The target is 6-carboxy-5,6,7,8-tetrahydropterin synthase from Calditrichota, possibly a single domain of it.

Target sequence: MKKVQVALSKVFSFSAAHRLHVPEKDQAFNQQIYDKCNNLNGHGHDYYLEISIKGPVNTKTGMIIPLTDFDQAVEKVIAPLDHRHLDHEIDYFKNHRSTGEEIVKYLWQELEKYLGKKLFRLKLWETNNNYFELERID

The site is a strand near the target's N-terminus, together with a neighbouring loop and nearby residues. A 90-residue minibinder pairs its first strand with that strand and lays its first helix against the loop.

Starting binder: GRARIEVELEDDDVDTDEVVDLLARATEHLIRAEGLEPDTARIRRRLRMGIDALKALRAAFAGVPGVRPSVEFEVADSSIPRIQLVVRRV

In silico complex, binder last:
């Protein structure tokens, strides 16, 4: 089957809060409002995360890795984020803005620890119309 | 949760029956993992339809640079997969 390229994608979800980040051009104008909101509650999202793996397929099962291993790896990464404030409770976000770009970068780094080079693509939705994507190009 | 199997072909002479057999194993596994009983005959017919459509799509875009046709088989709350044909510009 070297003539066939196969990827498996699954969608997961988690809920988290994060600080509001002011675009630099608007920073002085809106900073007091953003600071107040960030100090009290932050901003919450229901995140949807599509995780794609790619690699050789086991001809007996049709799977790239055992499905339970895939699901367990993902749960280990997203469970600590679920119902948490990213900037307050996750060490990575103490030194990185909790923007969508940084969140998807964090998820890639953590997921790669379990999935290795099989990790092919992440798509993270903050809203129905706003997503962030990383894809392996090698 | 929703799962998808994305398939691209490297060339057109790949054996459709071999691809369908492989994809059927993956599809049935995903359906059972959701607690549903796969409809094996309907799954294989749906997968064959998707692979045949992908081959036709590749033929339609033959010679067009920067295009990568694929087929996606979506598994979500059903005993058979749904087909989506995708043309990606690269």
């Amino acid at each position: 089957m070297k003539k066939v390229q196969v990827a498996l994608s699954k969608v997961f979800s988690f809920s988290a809060a994060h600080r509001l980040h002011v675009p630099e051009k608007d920073q002085a104008f809106n900073q007091q409002i953003y600071d107040k909101c960030n100090n009290l509650n932050g901003h919450g999202h229901d995140y949807y995360l599509e995780i794609s793996i790619k690699g050789p397929v086991n001809t007996k099962t049709g799977m790239i890795i055992p499905l339970t291993d895939f699901d367990q790896a993902v749960e280990k990464v997203i469970a600590p984020l679920d119902h948490r404030h990213l900037d307050h409770e996750i060490d990575y976000f103490k030194n990185h803005r909790s923007t969508g770009e940084e969140i998807v970068k964090y998820l890639w780094q953590e997921l790669e620890k379990y999935l290795g080079k099989k990790l092919f693509r992440l798509k993270l939705w903050e809203t129905n119309n706003n997503y962030f994507e990383l894809e392996r190009i090698d | 949760g929703r799962a998808r199997i994305e398939v691209e072909l490297e060339d057109d002479d790949v054996d459709t029956d071999e691809v369908v057999d492989l994809l059927a194993r993956a599809t049935e596994h995903l359906i059972r993992a959701e607690g549903l009983e796969p409809d094996t005959a309907r799954i294989r017919r749906r997968l064959r339809m998707g692979i045949d459509a992908l081959k036709a799509l590749r033929a339609a875009f033959a010679g067009v640079p920067g295009v990568r046709p694929s087929v996606e088989f979506e598994v979500a709350d059903s005993s058979i997969p749904r087909i989506q044909l995708v043309v990606r510009r690269v």

All structures and binding outcomes here come from computer prediction, and none has been measured. Each mutant is made from, and compared with, the best binder so far, called the template.

## Mutant 1: Ala26His

Q: Would Ala26His be expected to bind less well than the template?

A: Yes, less well. Ala26, in the binder's first helix, rests on target Gly62. Histidine adds a hydrogen bond to that glycine's backbone and touches target Met63, but its rigid, polar ring may suit this largely nonpolar patch poorly. The mutation is dropped.

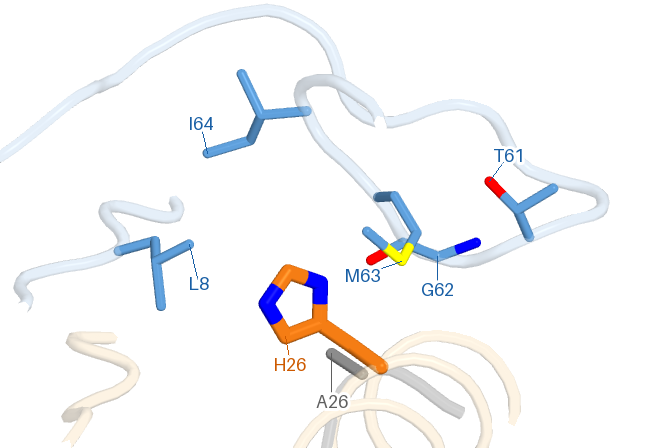
Ala26His near target Gly62 and Met63, with the old side chain gray, the new one orange and target residues blue. The close-ups each come from a single predicted structure, whose polar contacts are dashed; the discussion ignores those that don't recur across predictions.

## Mutant 2: Glu8Ser

Q: Is predicted binding better after Glu8Ser, or not?

A: Not better; about the same. This position in the binder's first strand pairs with target Gln5 through the backbone, which serine does just as glutamate did. The template keeps Glu8.

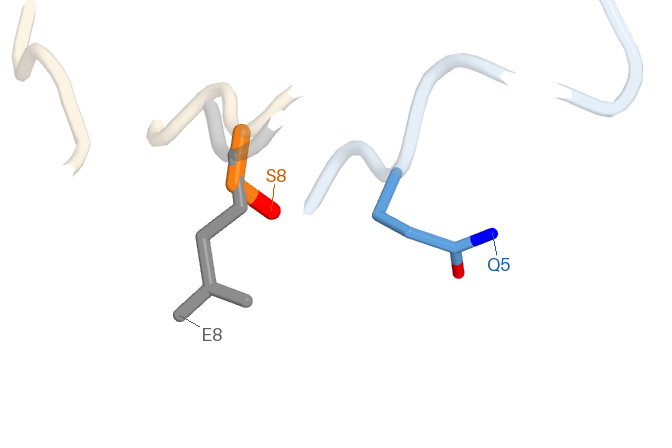
Glu8Ser beside target Gln5.

## Mutant 3: Ala26Met

Q: Is Ala26Met modelled as a tighter or a looser binder than the template?

A: Tighter. Where alanine touches only target Gly62, methionine also reaches target Val6, Val57 and Met63. Being flexible and nonpolar, it probably fills this space in a way histidine cannot. This mutant becomes the template.

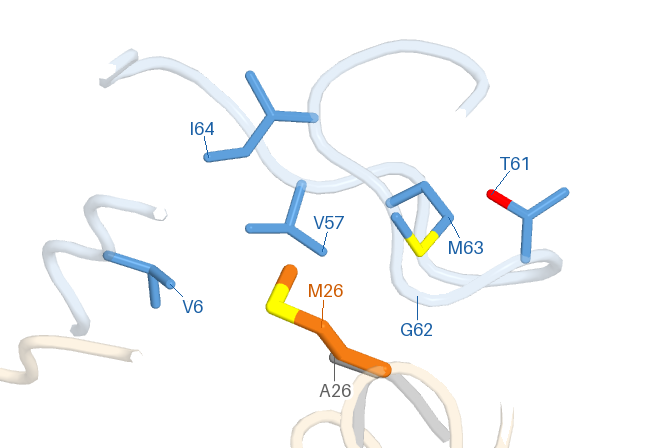
Ala26Met among target Val6, Val57, Gly62 and Met63.

## Mutant 4: Ala3Tyr and Leu85Asp

Q: Does predicted binding survive Ala3Tyr and Leu85Asp intact?

A: Yes, and it improves. Ala3, in the binder's first strand, only grazes the target, whereas tyrosine lies against target Leu8 and Lys10 and hydrogen-bonds to the lysine. Position 85, in the binder's third strand, has no lasting target contact with either side chain. This mutant alone cannot divide the credit, and both mutations enter the template.

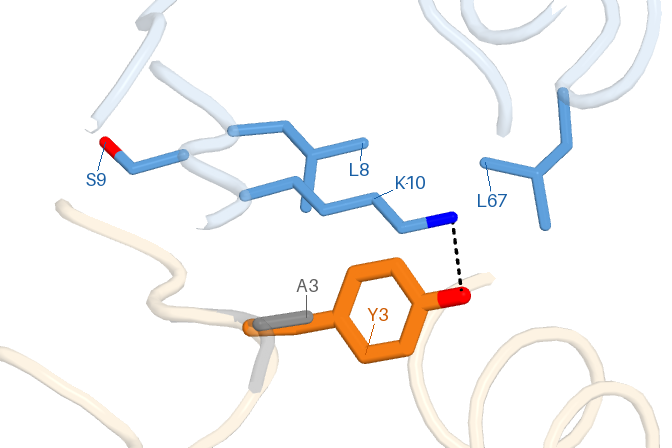
Ala3Tyr near target Leu8 and Lys10.

## Mutant 5: Asp11Ser and Arg25Lys

Q: Would the mutant with Asp11Ser and Arg25Lys be expected to bind less well?

A: No, about as well. Serine in the binder's loop gives up aspartate's packing and salt bridge with target Lys3, while lysine in the helix preserves arginine's hydrogen bond to the backbone of target Thr59. The salt bridge seems dispensable, perhaps because it is exposed to water. Neither mutation is kept.

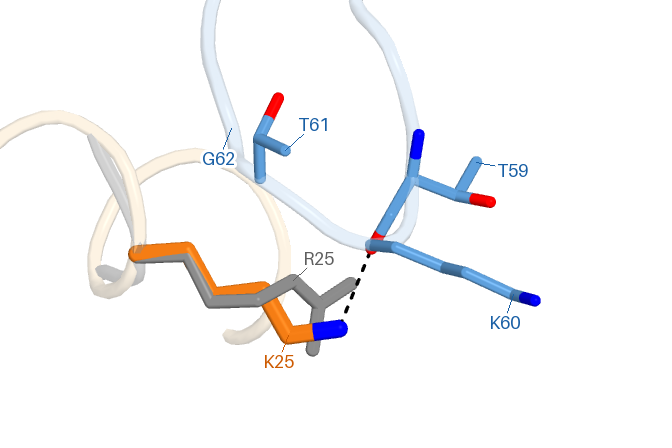
Arg25Lys beside target Thr59 and Lys60.

## Mutant 6: Tyr3Ala

Q: Does Tyr3Ala improve computed binding, or not?

A: It does not; binding is predicted to be worse. Alanine loses the packing on target Leu8 and Lys10 and the hydrogen bond to Lys10. Since the binder still carries Asp85, this reversal points to tyrosine as a real contributor in mutant 4. Tyr3 stays.

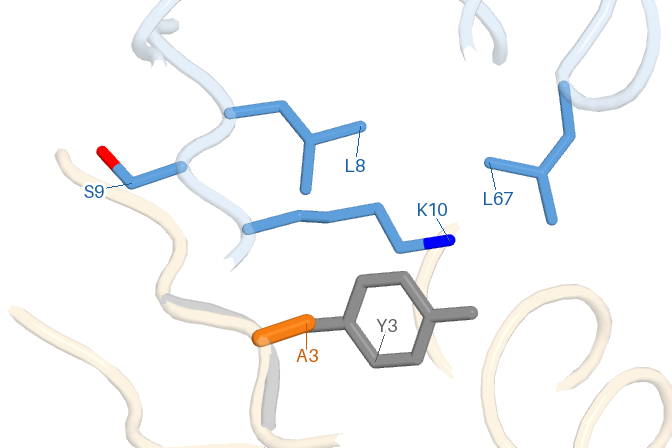
Tyr3Ala near target Leu8 and Lys10.

## Mutant 7: Glu28Arg

Q: Relative to the template, is Glu28Arg predicted to be tighter or looser?

A: Neither; it roughly matches. This position on the binder's first helix makes no sustained target contact before or after, which probably explains why reversing its charge matters little. The template is unchanged.

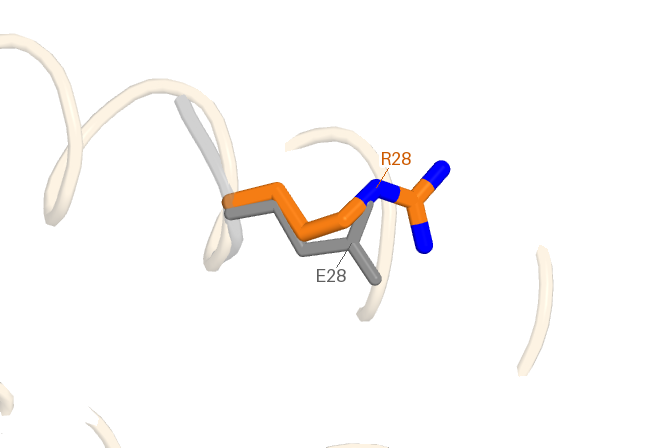
Glu28Arg, with no target residue close enough to draw.

## Mutant 8: Arg2Asn

Q: Does modelled binding come through Arg2Asn intact?

A: Yes, essentially intact. Arg2 forms a backbone hydrogen bond with target Val11, while asparagine only brushes the target. This end of the strand pairing apparently contributes little. The template retains Arg2.

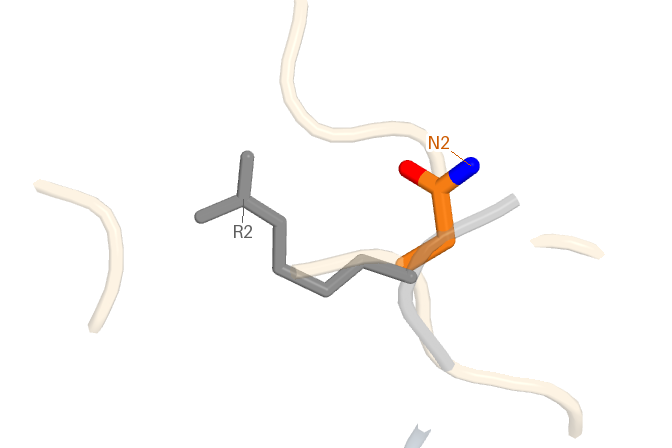
Arg2Asn, with no target residue near enough to show.

## Mutant 9: Pro81Ser

Q: Would Pro81Ser be expected to bind less well than the template?

A: No, it is predicted to bind better. Neither residue, in the binder's third strand, has a steady target contact, so any effect is indirect. Elsewhere, binder Glu8 gains a salt bridge with target Lys54, and binder Leu22 and Leu23 meet target Met1 and Val6, respectively, while binder Asp13 loses its bridge to target Lys3. Removing proline's backbone constraint may let the binder settle differently. This is the new template.

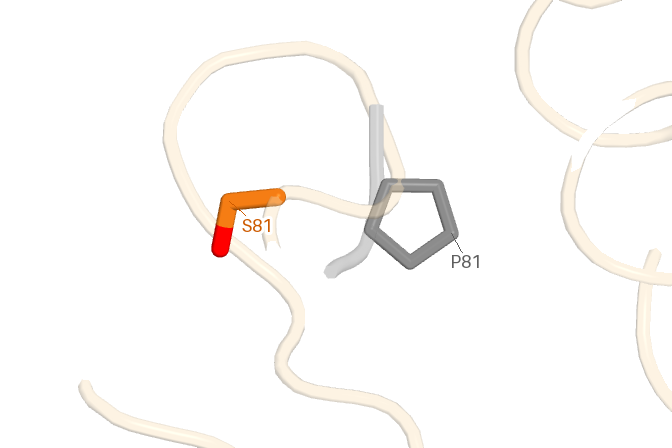
Pro81Ser, with the old binder laid onto the new pose and no target residue close enough to draw.

## Mutant 10: Tyr3Ala

Q: With Ser81 in place, is predicted binding better after Tyr3Ala, or not?

A: Not better; it is worse. The packing and hydrogen bond with target Lys10 disappear, and binder Met26 and Leu30 lose contact with target Ile64 and Met63, respectively. Tyrosine may help seat the helix too, and it remains in the template.

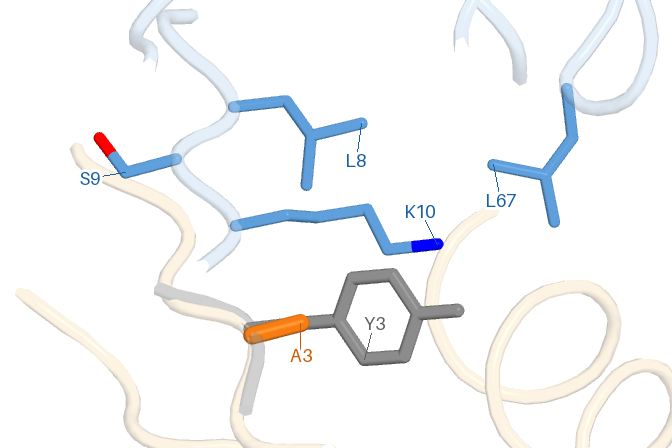
Tyr3Ala beside target Leu8, Ser9 and Lys10.

## Mutant 11: Arg25Lys and His29Gln

Q: Do Arg25Lys and His29Gln make a tighter or a looser binder in the model?

A: Neither; it is about level with the template. Lysine keeps the hydrogen bond to the backbone of target Thr59 and adds contact with target Gly62. Glutamine, like histidine, bonds to the backbone of target Thr61 and leans on target Met63. The replacements seem to do the same jobs, and neither is carried forward.

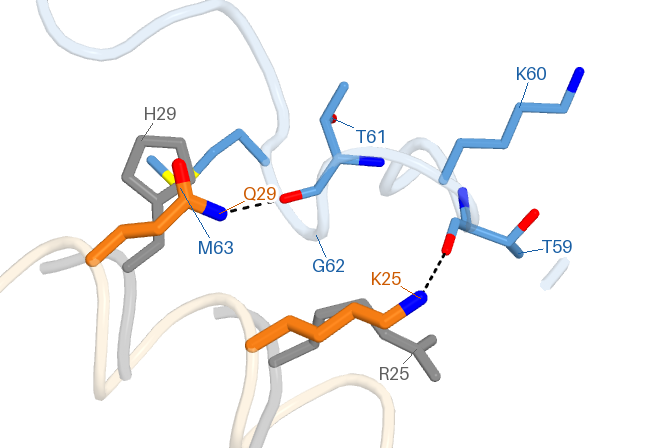
Arg25Lys and His29Gln along target Thr59, Thr61, Gly62 and Met63.

## Mutant 12: Glu6Met

Q: Does predicted binding survive Glu6Met intact?

A: No, it weakens. Methionine keeps the binder strand's backbone bond with target Ala7 and packs against it, but cannot replace glutamate's salt bridge with target Arg121. Binder Arg4 also loses its bridge to target Glu50. Charge pairing seems worth more here than added nonpolar contact, and Glu6 stays.

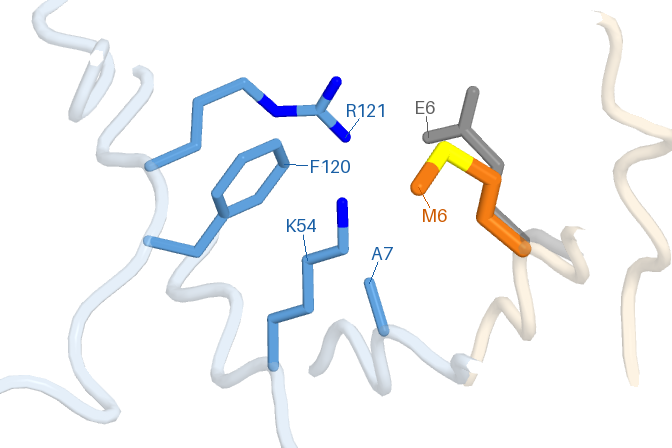
Glu6Met near target Ala7 and Arg121.

## Mutant 13: Ile5Asp

Q: Would Ile5Asp be expected to bind less well than the template?

A: Yes, far less well, and no reliable bound pose emerges. Ile5 only skims target Val6, Ala7 and Leu8, so lost contacts hardly explain this. It may instead support the binder's first strand from a nonpolar interior, where burying a charge is costly. The mutation is discarded.

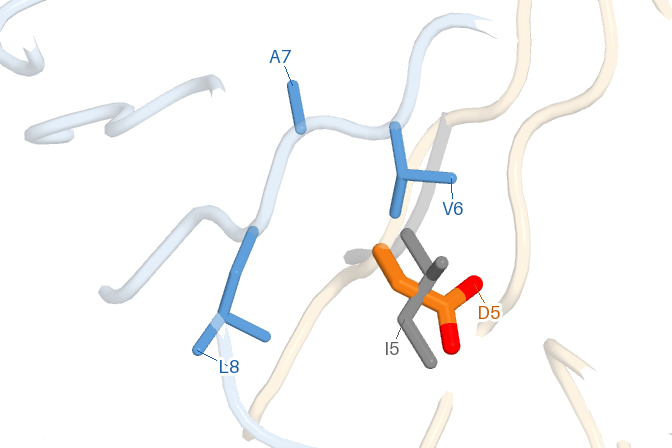
Ile5Asp alongside target Val6, Ala7 and Leu8.

## Mutant 14: Glu10Thr

Q: Is computed binding better after Glu10Thr, or not?

A: Not better; much the same. Threonine in this binder loop loses glutamate's packing on target Lys3 and Gln5, but keeps the backbone pairing with Lys3 and adds a hydrogen bond to that residue's backbone. The exchange appears even, and the template keeps Glu10.

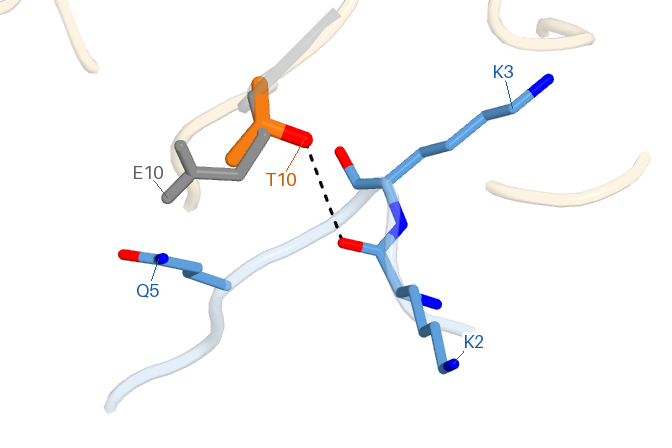
Glu10Thr near target Lys3 and Gln5.

## Mutant 15: Leu22His and Leu23Ala

Q: With Leu22His and Leu23Ala, is the binder predicted to be tighter or looser?

A: Much looser. In the binder's helix, Leu22 covers target Met1, Val57 and Thr59, while Leu23 touches target Val6. Histidine holds only Met1, and alanine has no steady contact. Lost nonpolar packing is the likely cause, though neither mutation can be blamed alone. Both leucines stay.

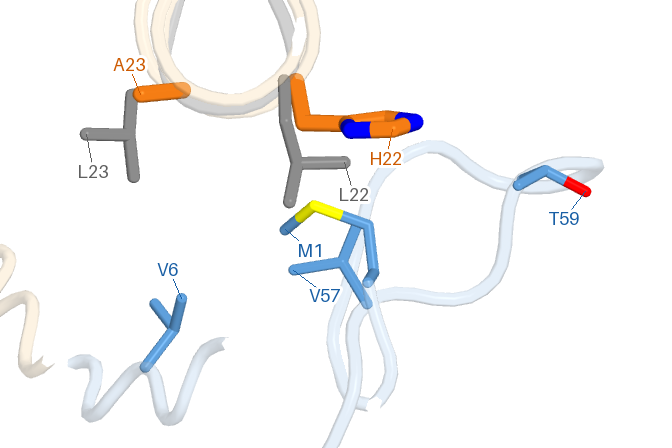
Leu22His and Leu23Ala near target Met1, Val6, Val57 and Thr59.

## Mutant 16: Glu6Pro

Q: Does modelled binding come through Glu6Pro intact?

A: No, it weakens greatly. Like methionine, proline packs on target Ala7 and forfeits the salt bridge with target Arg121. A backbone bond to Ala7 persists, but proline has no amide hydrogen to donate and tends to distort strands, which may explain the larger loss. The template is unchanged.

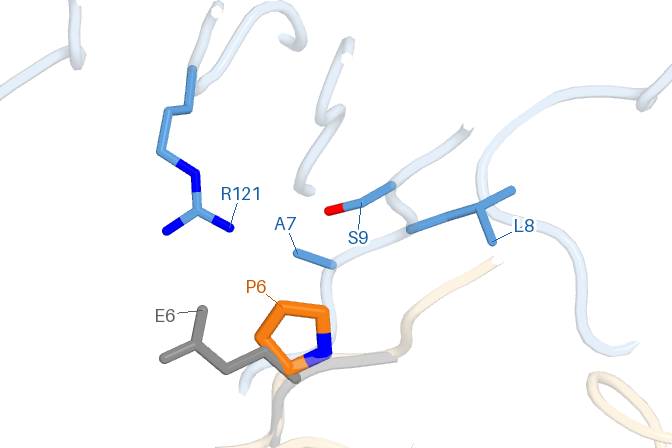
Glu6Pro beside target Ala7 and Arg121.

## Mutant 17: Leu22Asn

Q: Would Leu22Asn be expected to bind less well than the template?

A: Yes, less well. Asparagine, like histidine, keeps contact with target Met1 but loses target Val57 and Thr59. Because binder Leu23 is still present, this suggests that position 22 itself needs a nonpolar side chain. Leu22 is retained.

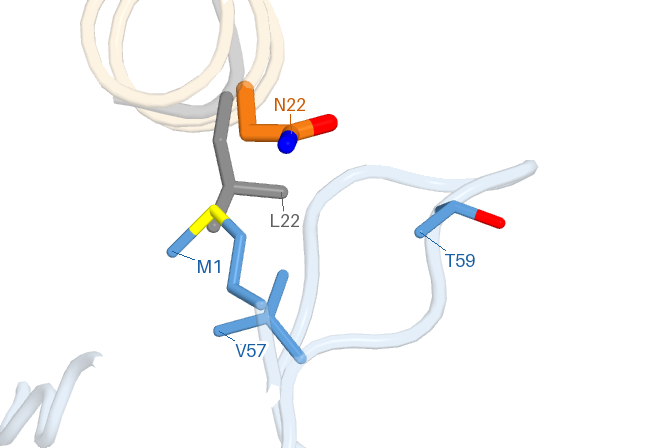
Leu22Asn near target Met1, Val57 and Thr59.

## Mutant 18: Leu9Val

Q: Is predicted binding better after Leu9Val, or not?

A: Not better; about unchanged. Leucine, in the binder's first strand, rests on target Val4, which the shorter valine hardly reaches. The bridge from binder Glu8 to target Lys54 also goes, so neither contact seems essential. The template keeps Leu9.

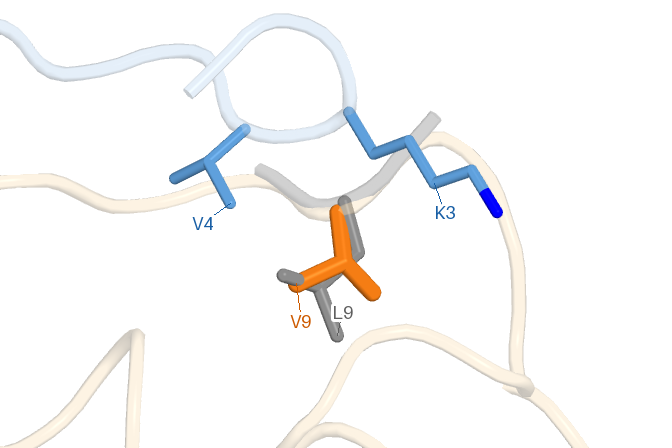
Leu9Val beside target Lys3 and Val4.

## What this target wants

The best design is mutant 9, carrying Ala3Tyr, Ala26Met, Pro81Ser and Leu85Asp. It is predicted to bind far better than the starting binder, with a confidently modelled interface.

Final binder: GRYRIEVELEDDDVDTDEVVDLLARMTEHLIRAEGLEPDTARIRRRLRMGIDALKALRAAFAGVPGVRPSVEFEVADSSISRIQDVVRRV

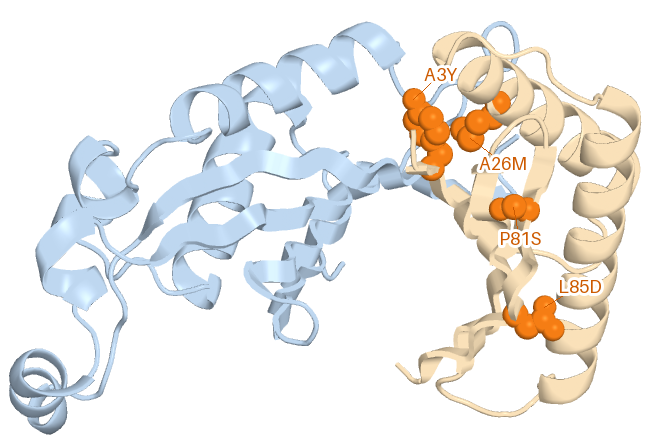
The final complex, with the target pale blue, the binder pale orange and side chains that differ from the start as orange spheres.

The predictions favor a binder strand paired backbone to backbone with target Lys3 through Val11. On that strand they favor tyrosine at position 3 against target Lys10, nonpolar isoleucine at 5, and glutamate at 6 opposite target Arg121. On the binder's helix they favor leucine at 22 over target Val57 and Thr59, and flexible methionine at 26 among target Val6, Val57 and Gly62 to Ile64, with the binder's Leu23 and Leu30 extending the nonpolar face. Away from the interface, serine is preferred to proline at binder position 81.

Binder positions 2, 8, 9, 10, 11, 25, 28 and 29 tolerate the replacements tried, with no predicted gain. The predictions argue against shrinking the binder's Tyr3, placing a charge at 5, exchanging Glu6 for methionine or especially proline, and putting polar side chains at 22 or 26.